Student: Which residue stands out at this site on the target, an SCO0607 family lipoprotein from Streptomyces?

Tutor: An arginine in a helix, with aspartates nearby. Its long side chain offers both a positive charge and a surface to pack against. All structures, gains and losses here are computed, not measured.

Student: These are the sequences, with the nanobody numbered sequentially along its chain.

Target: MKDAICRGGEYPVMTVGGTGSACVSDGKPPPEGFTRYPDGKVPEHVDDSWDVYWRTHTLDDKGTIIDAPAPR

Starting nanobody: QVQLVESGGGSVQAGGSLRLSCAASGYTSSTYLMAWFRQAPGKGDERVAVIAISTGITNYADSVKGRFTISQDNAKNTVYLQMNSLKPEDTALYYCASWRTSFFRDPSYNWGQGTQVTVSS

Computed backbone of the complex, before any changes:
Amino acid sequence: MKDAICRGGEYPVMTVGGTGSACVSDGKPPPEGFTRYPDGKVPEHVDDSWDVYWRTHTLDDKGTIIDAPAPR
Amino acid sequence: QVQLVESGGGSVQAGGSLRLSCAASGYTSSTYLMAWFRQAPGKGDERVAVIAISTGITNYADSVKGRFTISQDNAKNTVYLQMNSLKPEDTALYYCASWRTSFFRDPSYNWGQGTQVTVSS
Repeated sequence: MKDAICRGGEYPVMTVGGTGSACVSDGKPPPEGFTRYPDGKVPEHVDDSWDVYWRTHTLDDKGTIIDAPAPR
Repeated sequence: QVQLVESGGGSVQAGGSLRLSCAASGYTSSTYLMAWFRQAPGKGDERVAVIAISTGITNYADSVKGRFTISQDNAKNTVYLQMNSLKPEDTALYYCASWRTSFFRDPSYNWGQGTQVTVSS
């Protein structure tokens, strides 16, 4: 069984420069430090291929895909 | 409290293989990620491989694709890194890290002390 990333009425966002994520109410912009996932690379369910991908990759402030920072 | 213990490091000649283990304890569910990182002398940490425990989905750094394989044995709460066709540039301290799958900012990580891998030419 796979849980949806966000519940109805919300959309997923990712941290710029990090591996965090959040759900944002429809009609509101991403919070400071977050952005929408690039088209075609949006996670839909917890631990799906794109969800796992974005744990190892992030976006820089220009929107370029880069390696995610290490934990320590 | 989550604890991670690595083992399986050692010295090997180029072209050789090693298998690292990361045993985890203290988890109450299967909704977490495990990753291998490495730190070479004079370099920052590099994410090597990730596995989502609940789904088995994996991801690899480009530098190791086709040579390294991450896998799991959920009965033992252990994750492995099979390293084949080793090169001197793979020499590093390898450590595992874990965190829960999360929809919040940065997840809290747990990490082990690491196991040394040395590849000589």

How does Phe104 to Gly, in the binder's CDR3, rank against the start?

Tutor: Above it in predicted binding, so this becomes the working design. Position 104 hydrogen-bonds to target Ser21 backbone to backbone, which needs no ring. Glycine keeps that bond and may let the loop settle, as binder Phe103 shifts from target Val46 onto Ala22 and Cys23.

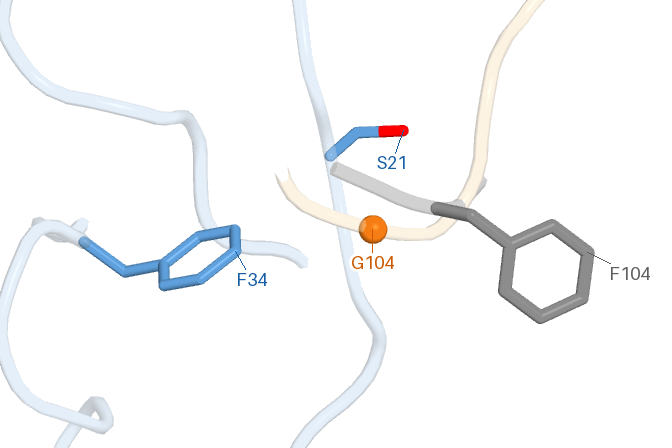
Phe104 to Gly near target Ser21 and Phe34, with the old side chain gray, the new residue orange and the target's residues blue. Each close-up shows one of several predicted models, with close polar atoms joined by dashes; the text goes by what most predictions agree on, which may be fewer bonds.

Student: Do Ser30 to Leu, Ser54 to Asn and Arg105 to Asn together weaken the hold?

Tutor: Yes, the predicted hold is weaker, and no reliable pose emerges. Ser30 has no stable contact, but Ser54 hydrogen-bonds to target Asp47, while Arg105 lies against target Thr15 and Phe34 and bonds to the Glu32 backbone. Disturbing either could explain the loss.

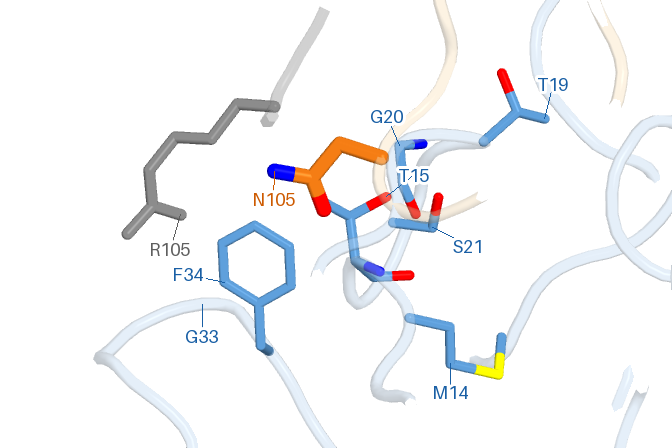
Arg105 to Asn, overlaid on the earlier pose, near target Thr15 and Phe34.

Student: Evaluate Ile57 to Val with Thr101 to Lys.

Tutor: The pair is predicted to outperform the working design by far, and both carry forward. In CDR2, Val57 still rests on target Ser49 and Val52, though it leaves Asp48. In CDR3, threonine only grazes the target, whereas lysine forms a salt bridge with its Asp51, hydrogen-bonds to Ser21 and packs against Val46 and Arg55, that helical arginine. The extra reach and charge plausibly help, but this mutant cannot separate the two substitutions.

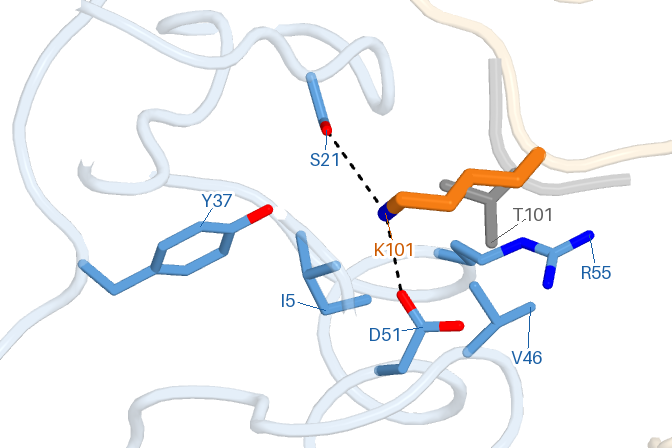
Thr101 to Lys among target Ser21, Val46, Asp51 and Arg55.

Student: How do Val57 to Lys and Tyr109 to Val change affinity?

Tutor: Predicted affinity falls sharply, with no dependable pose. Lysine puts a charge where valine sits against target Ser49 and Val52, and position 109 loses the ring that covers target Pro71. Either may be responsible.

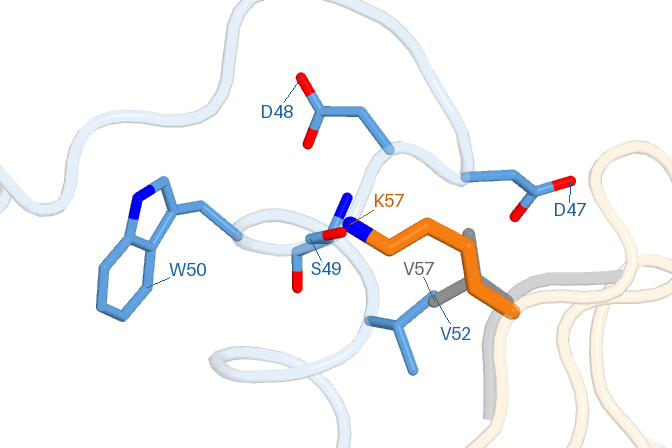
Val57 to Lys, overlaid on the earlier pose, near target Ser49 and Val52.

Student: Where does Val50 to Ile, in CDR2, rank?

Tutor: Below the working design in predicted binding. The longer side chain packs on target Val52 instead of Thr56. Two hydrogen bonds disappear, from binder Asn59 to target Thr56 and from the binder's Trp99 backbone to target Arg55, so the extra carbon may displace its neighbors.

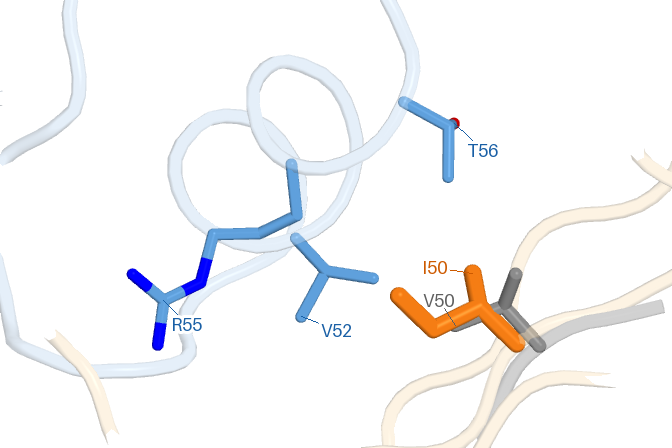
Val50 to Ile beside target Val52, Arg55 and Thr56.

Student: Do Ala52 to Lys and Ser102 to Pro loosen the grip?

Tutor: Yes, the predicted grip is much weaker, and the pose is uncertain. Ala52 sits against target Asp47, where lysine may be too bulky despite its complementary charge. Ser102 pairs its backbone with target Ser21, and proline, rigid and lacking an amide hydrogen, could spoil that pairing.

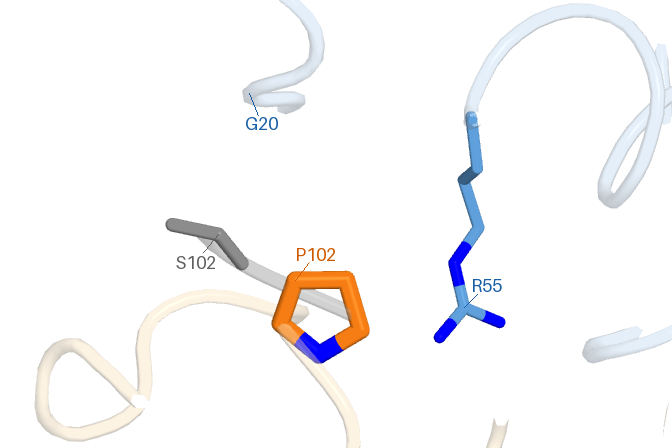
Ser102 to Pro, overlaid on the earlier pose, near target Gly20 and Arg55.

Student: Assess Phe103 to Ile.

Tutor: It is expected to underperform the working design. The ring brushes target Ile5, Ser21, Ala22 and Cys23, while isoleucine brushes only Ser21. These contacts are faint, so they explain little.

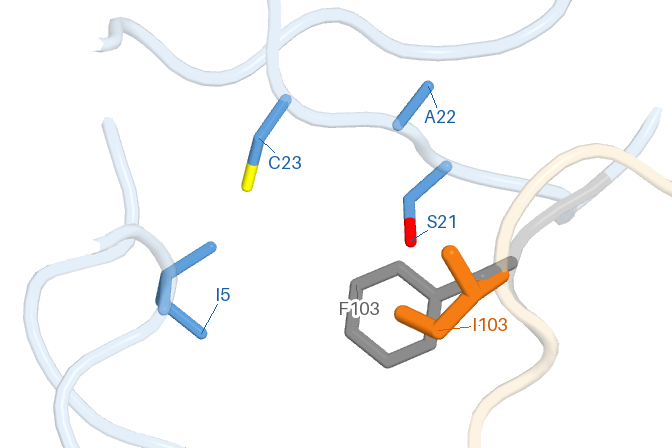
Phe103 to Ile near target Ile5, Ser21, Ala22 and Cys23.

Student: What do Leu33 to Tyr, Ala52 to Leu and Tyr109 to Phe do to affinity?

Tutor: They lower predicted affinity greatly and leave no convincing pose. Leu33, in CDR1, meets target Arg55, and Ala52 meets target Asp47, so enlarging both may crowd the interface. Phenylalanine retains a ring for target Pro71, but its own effect is unknown.

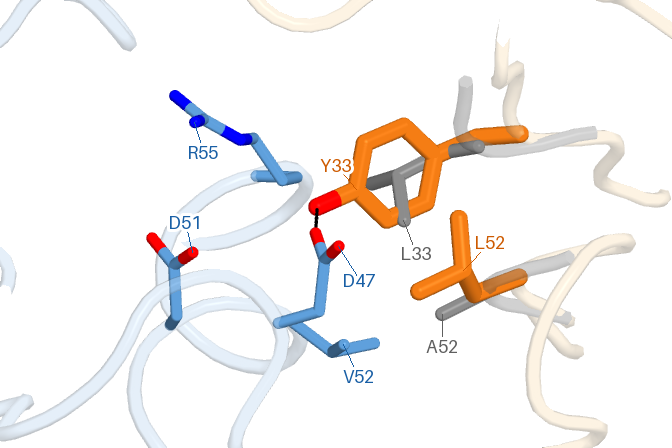
Leu33 to Tyr and Ala52 to Leu near target Asp47 and Arg55.

Student: How does Arg105 to Ser compare?

Tutor: It ranks below the working design in the predictions. Both residues merely skim target Gly20 here. A framework hydrogen bond from binder Gln39 to target Arg72 is lost, but the local contacts do not say why.

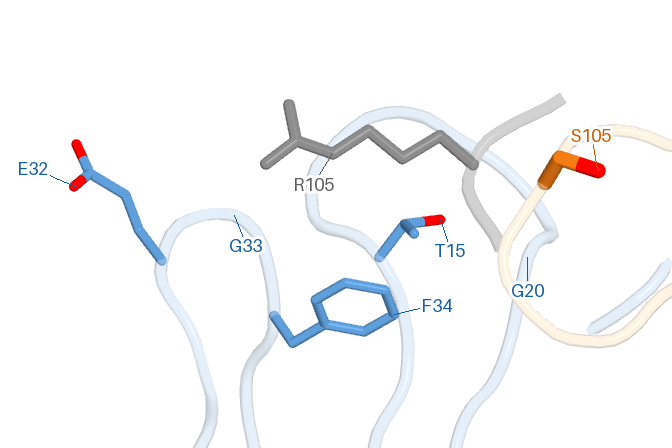
Arg105 to Ser near target Thr15, Gly20 and Phe34.

Student: Is the hold reduced by Leu33 to Pro, Val57 to Leu and Tyr109 to Gly?

Tutor: Yes, the modelled hold is greatly reduced, without a trustworthy pose. Proline may distort the backbone facing target Arg55, leucine changes the shape presented to target Ser49 and Val52, and glycine leaves no side chain for target Pro71. Their effects cannot be untangled.

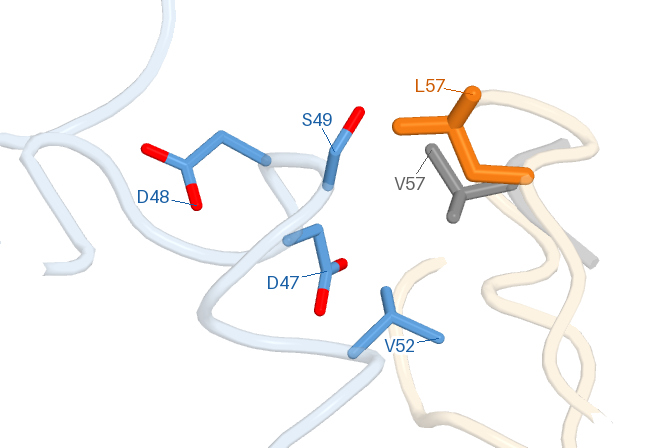
Val57 to Leu near target Asp48, Ser49 and Val52.

Student: Evaluate Leu33 to Val, Val50 to Ile and Phe103 to Ile together.

Tutor: This mutant is predicted to outperform the working design by far, and replaces it. Val33 still packs on target Arg55, Ile50 moves from target Thr56 to Val52 and Arg55, and Ile103 only grazes target Ser21. Binder Trp99 gains packing on Arg55, and framework Arg47 shifts onto target His57 and Asp67, although the same two hydrogen bonds vanish as with Ile50 alone.

Student: But each isoleucine loses on its own.

Tutor: Yes, so context matters. Perhaps the smaller Val33 makes room for Ile50 around target Arg55. Val33 is not tested alone, so the gain belongs to the combination.

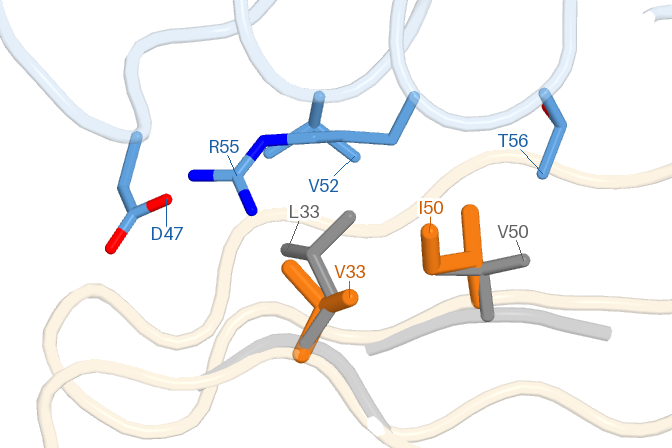
Val50 to Ile and Leu33 to Val beside target Val52, Arg55 and Thr56.

Student: How do Val57 to Lys, Asn59 to Lys and Ala97 to Tyr affect affinity?

Tutor: Predicted affinity drops steeply, and no firm pose remains. Two positive charges arrive in CDR2, where Val57 packs on target Asp48, Ser49 and Val52, and Asn59 skims Val52, Tyr53 and His57. Tyrosine may also overfill the space where Ala97 meets target Pro71.

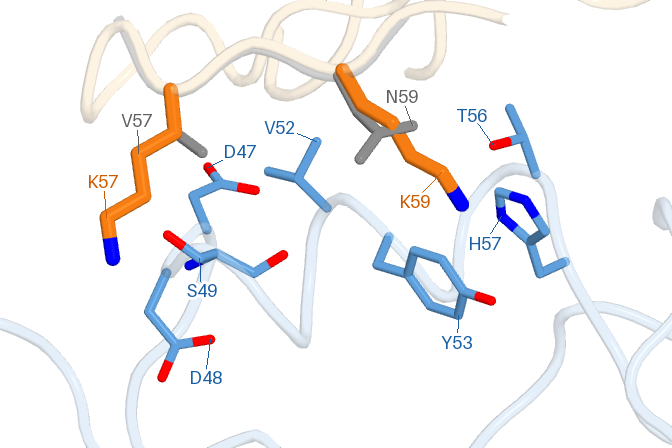
Val57 to Lys and Asn59 to Lys, overlaid on the earlier pose, near target Ser49, Val52 and Tyr53.

Student: Where do Ala52 to Val, Val57 to Gly and Pro107 to Asp place the binder?

Tutor: Far below the working design in predicted binding, with the pose unresolved. Valine adds bulk against target Asp47, glycine removes the side chain that meets target Ser49 and Val52, and aspartate replaces a rigid ring resting on target Thr19. Any of these could contribute.

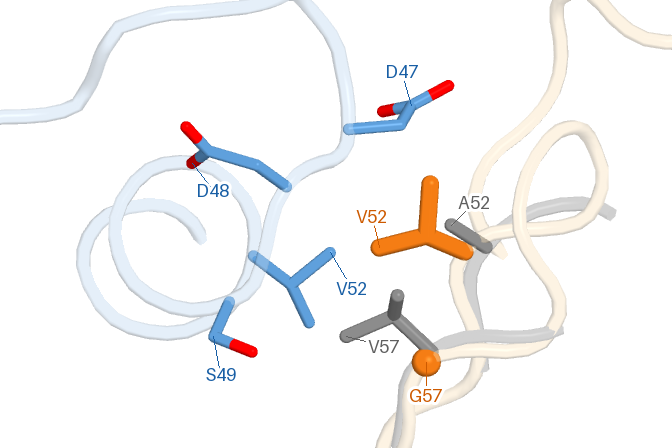
Val57 to Gly and Ala52 to Val, overlaid on the earlier pose, near target Asp47, Ser49 and Val52.

Student: Does Lys101 to Tyr weaken the hold?

Tutor: Yes, the predicted hold is far weaker. Tyrosine packs on target Ile5, Val46, Asp51 and Arg55 and still hydrogen-bonds to Ser21, but cannot form the Asp51 salt bridge. Binder Ser102 and Asp106 also lose bonds to the backbone of target Ser21 and Thr19, respectively. Lysine's charge and slim shape seem to matter more than added packing, even beside the positive Arg55.

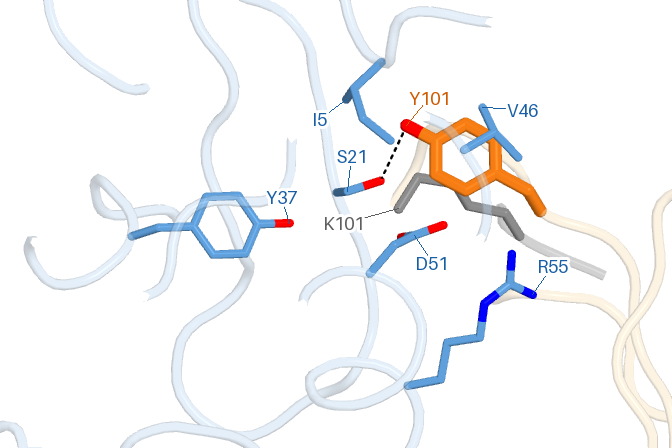
Lys101 to Tyr among target Ile5, Ser21, Asp51 and Arg55.

Student: Assess Asn59 to Leu.

Tutor: It is expected to underperform by a wide margin. Asparagine only skims the target, whereas leucine packs on its Tyr53. Meanwhile, binder Arg47 trades packing on target His57 for Thr56. This edge may prefer a polar residue, though the contacts hardly explain so large a loss.

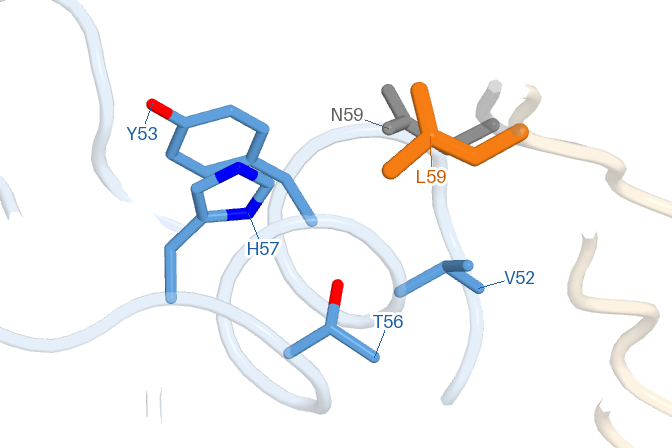
Asn59 to Leu near target Val52, Tyr53 and His57.

Student: What happens to affinity with Arg100 to Pro, Pro107 to Leu and Tyr109 to Ile?

Tutor: Predicted affinity is much lower. Position 100 goes from grazing target Arg55 to a backbone hydrogen bond with it. However, Leu107 loses proline's contact with target Thr19, and Ile109 keeps target Pro71 but lacks tyrosine's hydrogen bond to Thr19. Binder Lys101 also releases target Ser21, suggesting that CDR3 sits less well.

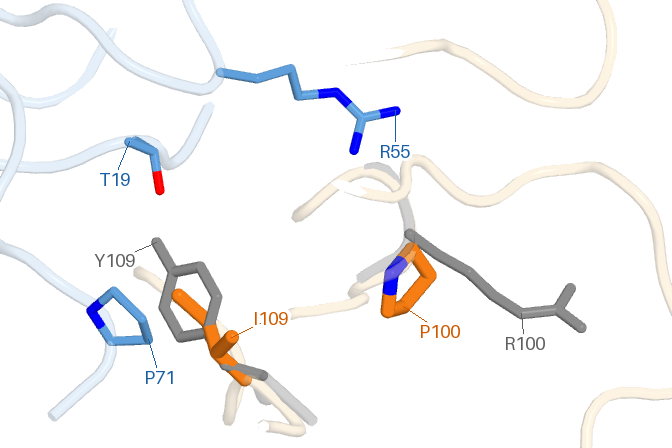
Tyr109 to Ile and Arg100 to Pro near target Thr19, Arg55 and Pro71.

Student: Which design comes out best overall?

Tutor: The one carrying Val33, Ile50, Val57, Lys101, Ile103 and Gly104. It is predicted to bind far better than the start, with a confidently modelled interface.

Final nanobody: QVQLVESGGGSVQAGGSLRLSCAASGYTSSTYVMAWFRQAPGKGDERVAIIAISTGVTNYADSVKGRFTISQDNAKNTVYLQMNSLKPEDTALYYCASWRKSIGRDPSYNWGQGTQVTVSS

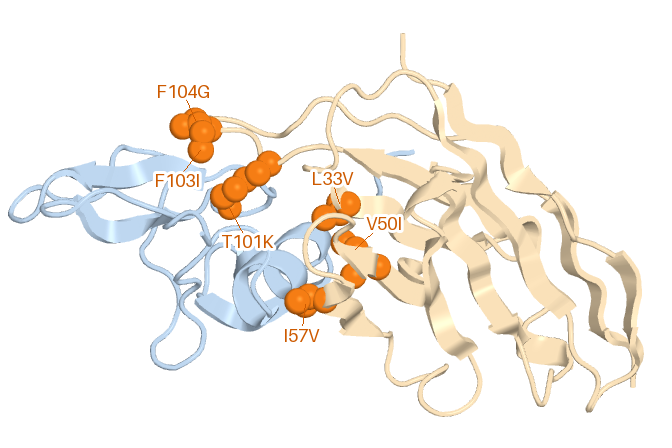
The whole final complex, with the target pale blue, the binder pale orange and side chains that differ from the start as orange spheres.

Student: So what does this target want from a binder?

Tutor: The predictions favor a lysine at binder position 101 to reach target Asp51, with Val33, Ile50 and Trp99 packed around target Arg55. Val33, Ile50 and Ile103 are favored as a set. Positions 102 and 104 need backbones able to pair with target Ser21, and glycine suits 104.

The best model also keeps small Ala52 and hydroxyl-bearing Ser54 and Thr55 at target Asp47, compact Val57 against target Val52, and Pro107 and Tyr109 on target Thr19. In the framework, Arg47 forms a salt bridge with target Asp67, while aromatic residues cover target Pro71 and Arg72.

The predictions argue against tyrosine at binder position 101, leucine at 59 and serine at 105. Bulk at 52, lysine at 57, proline at 102 and replacing Tyr109 also look risky, though those losses all come from combined substitutions.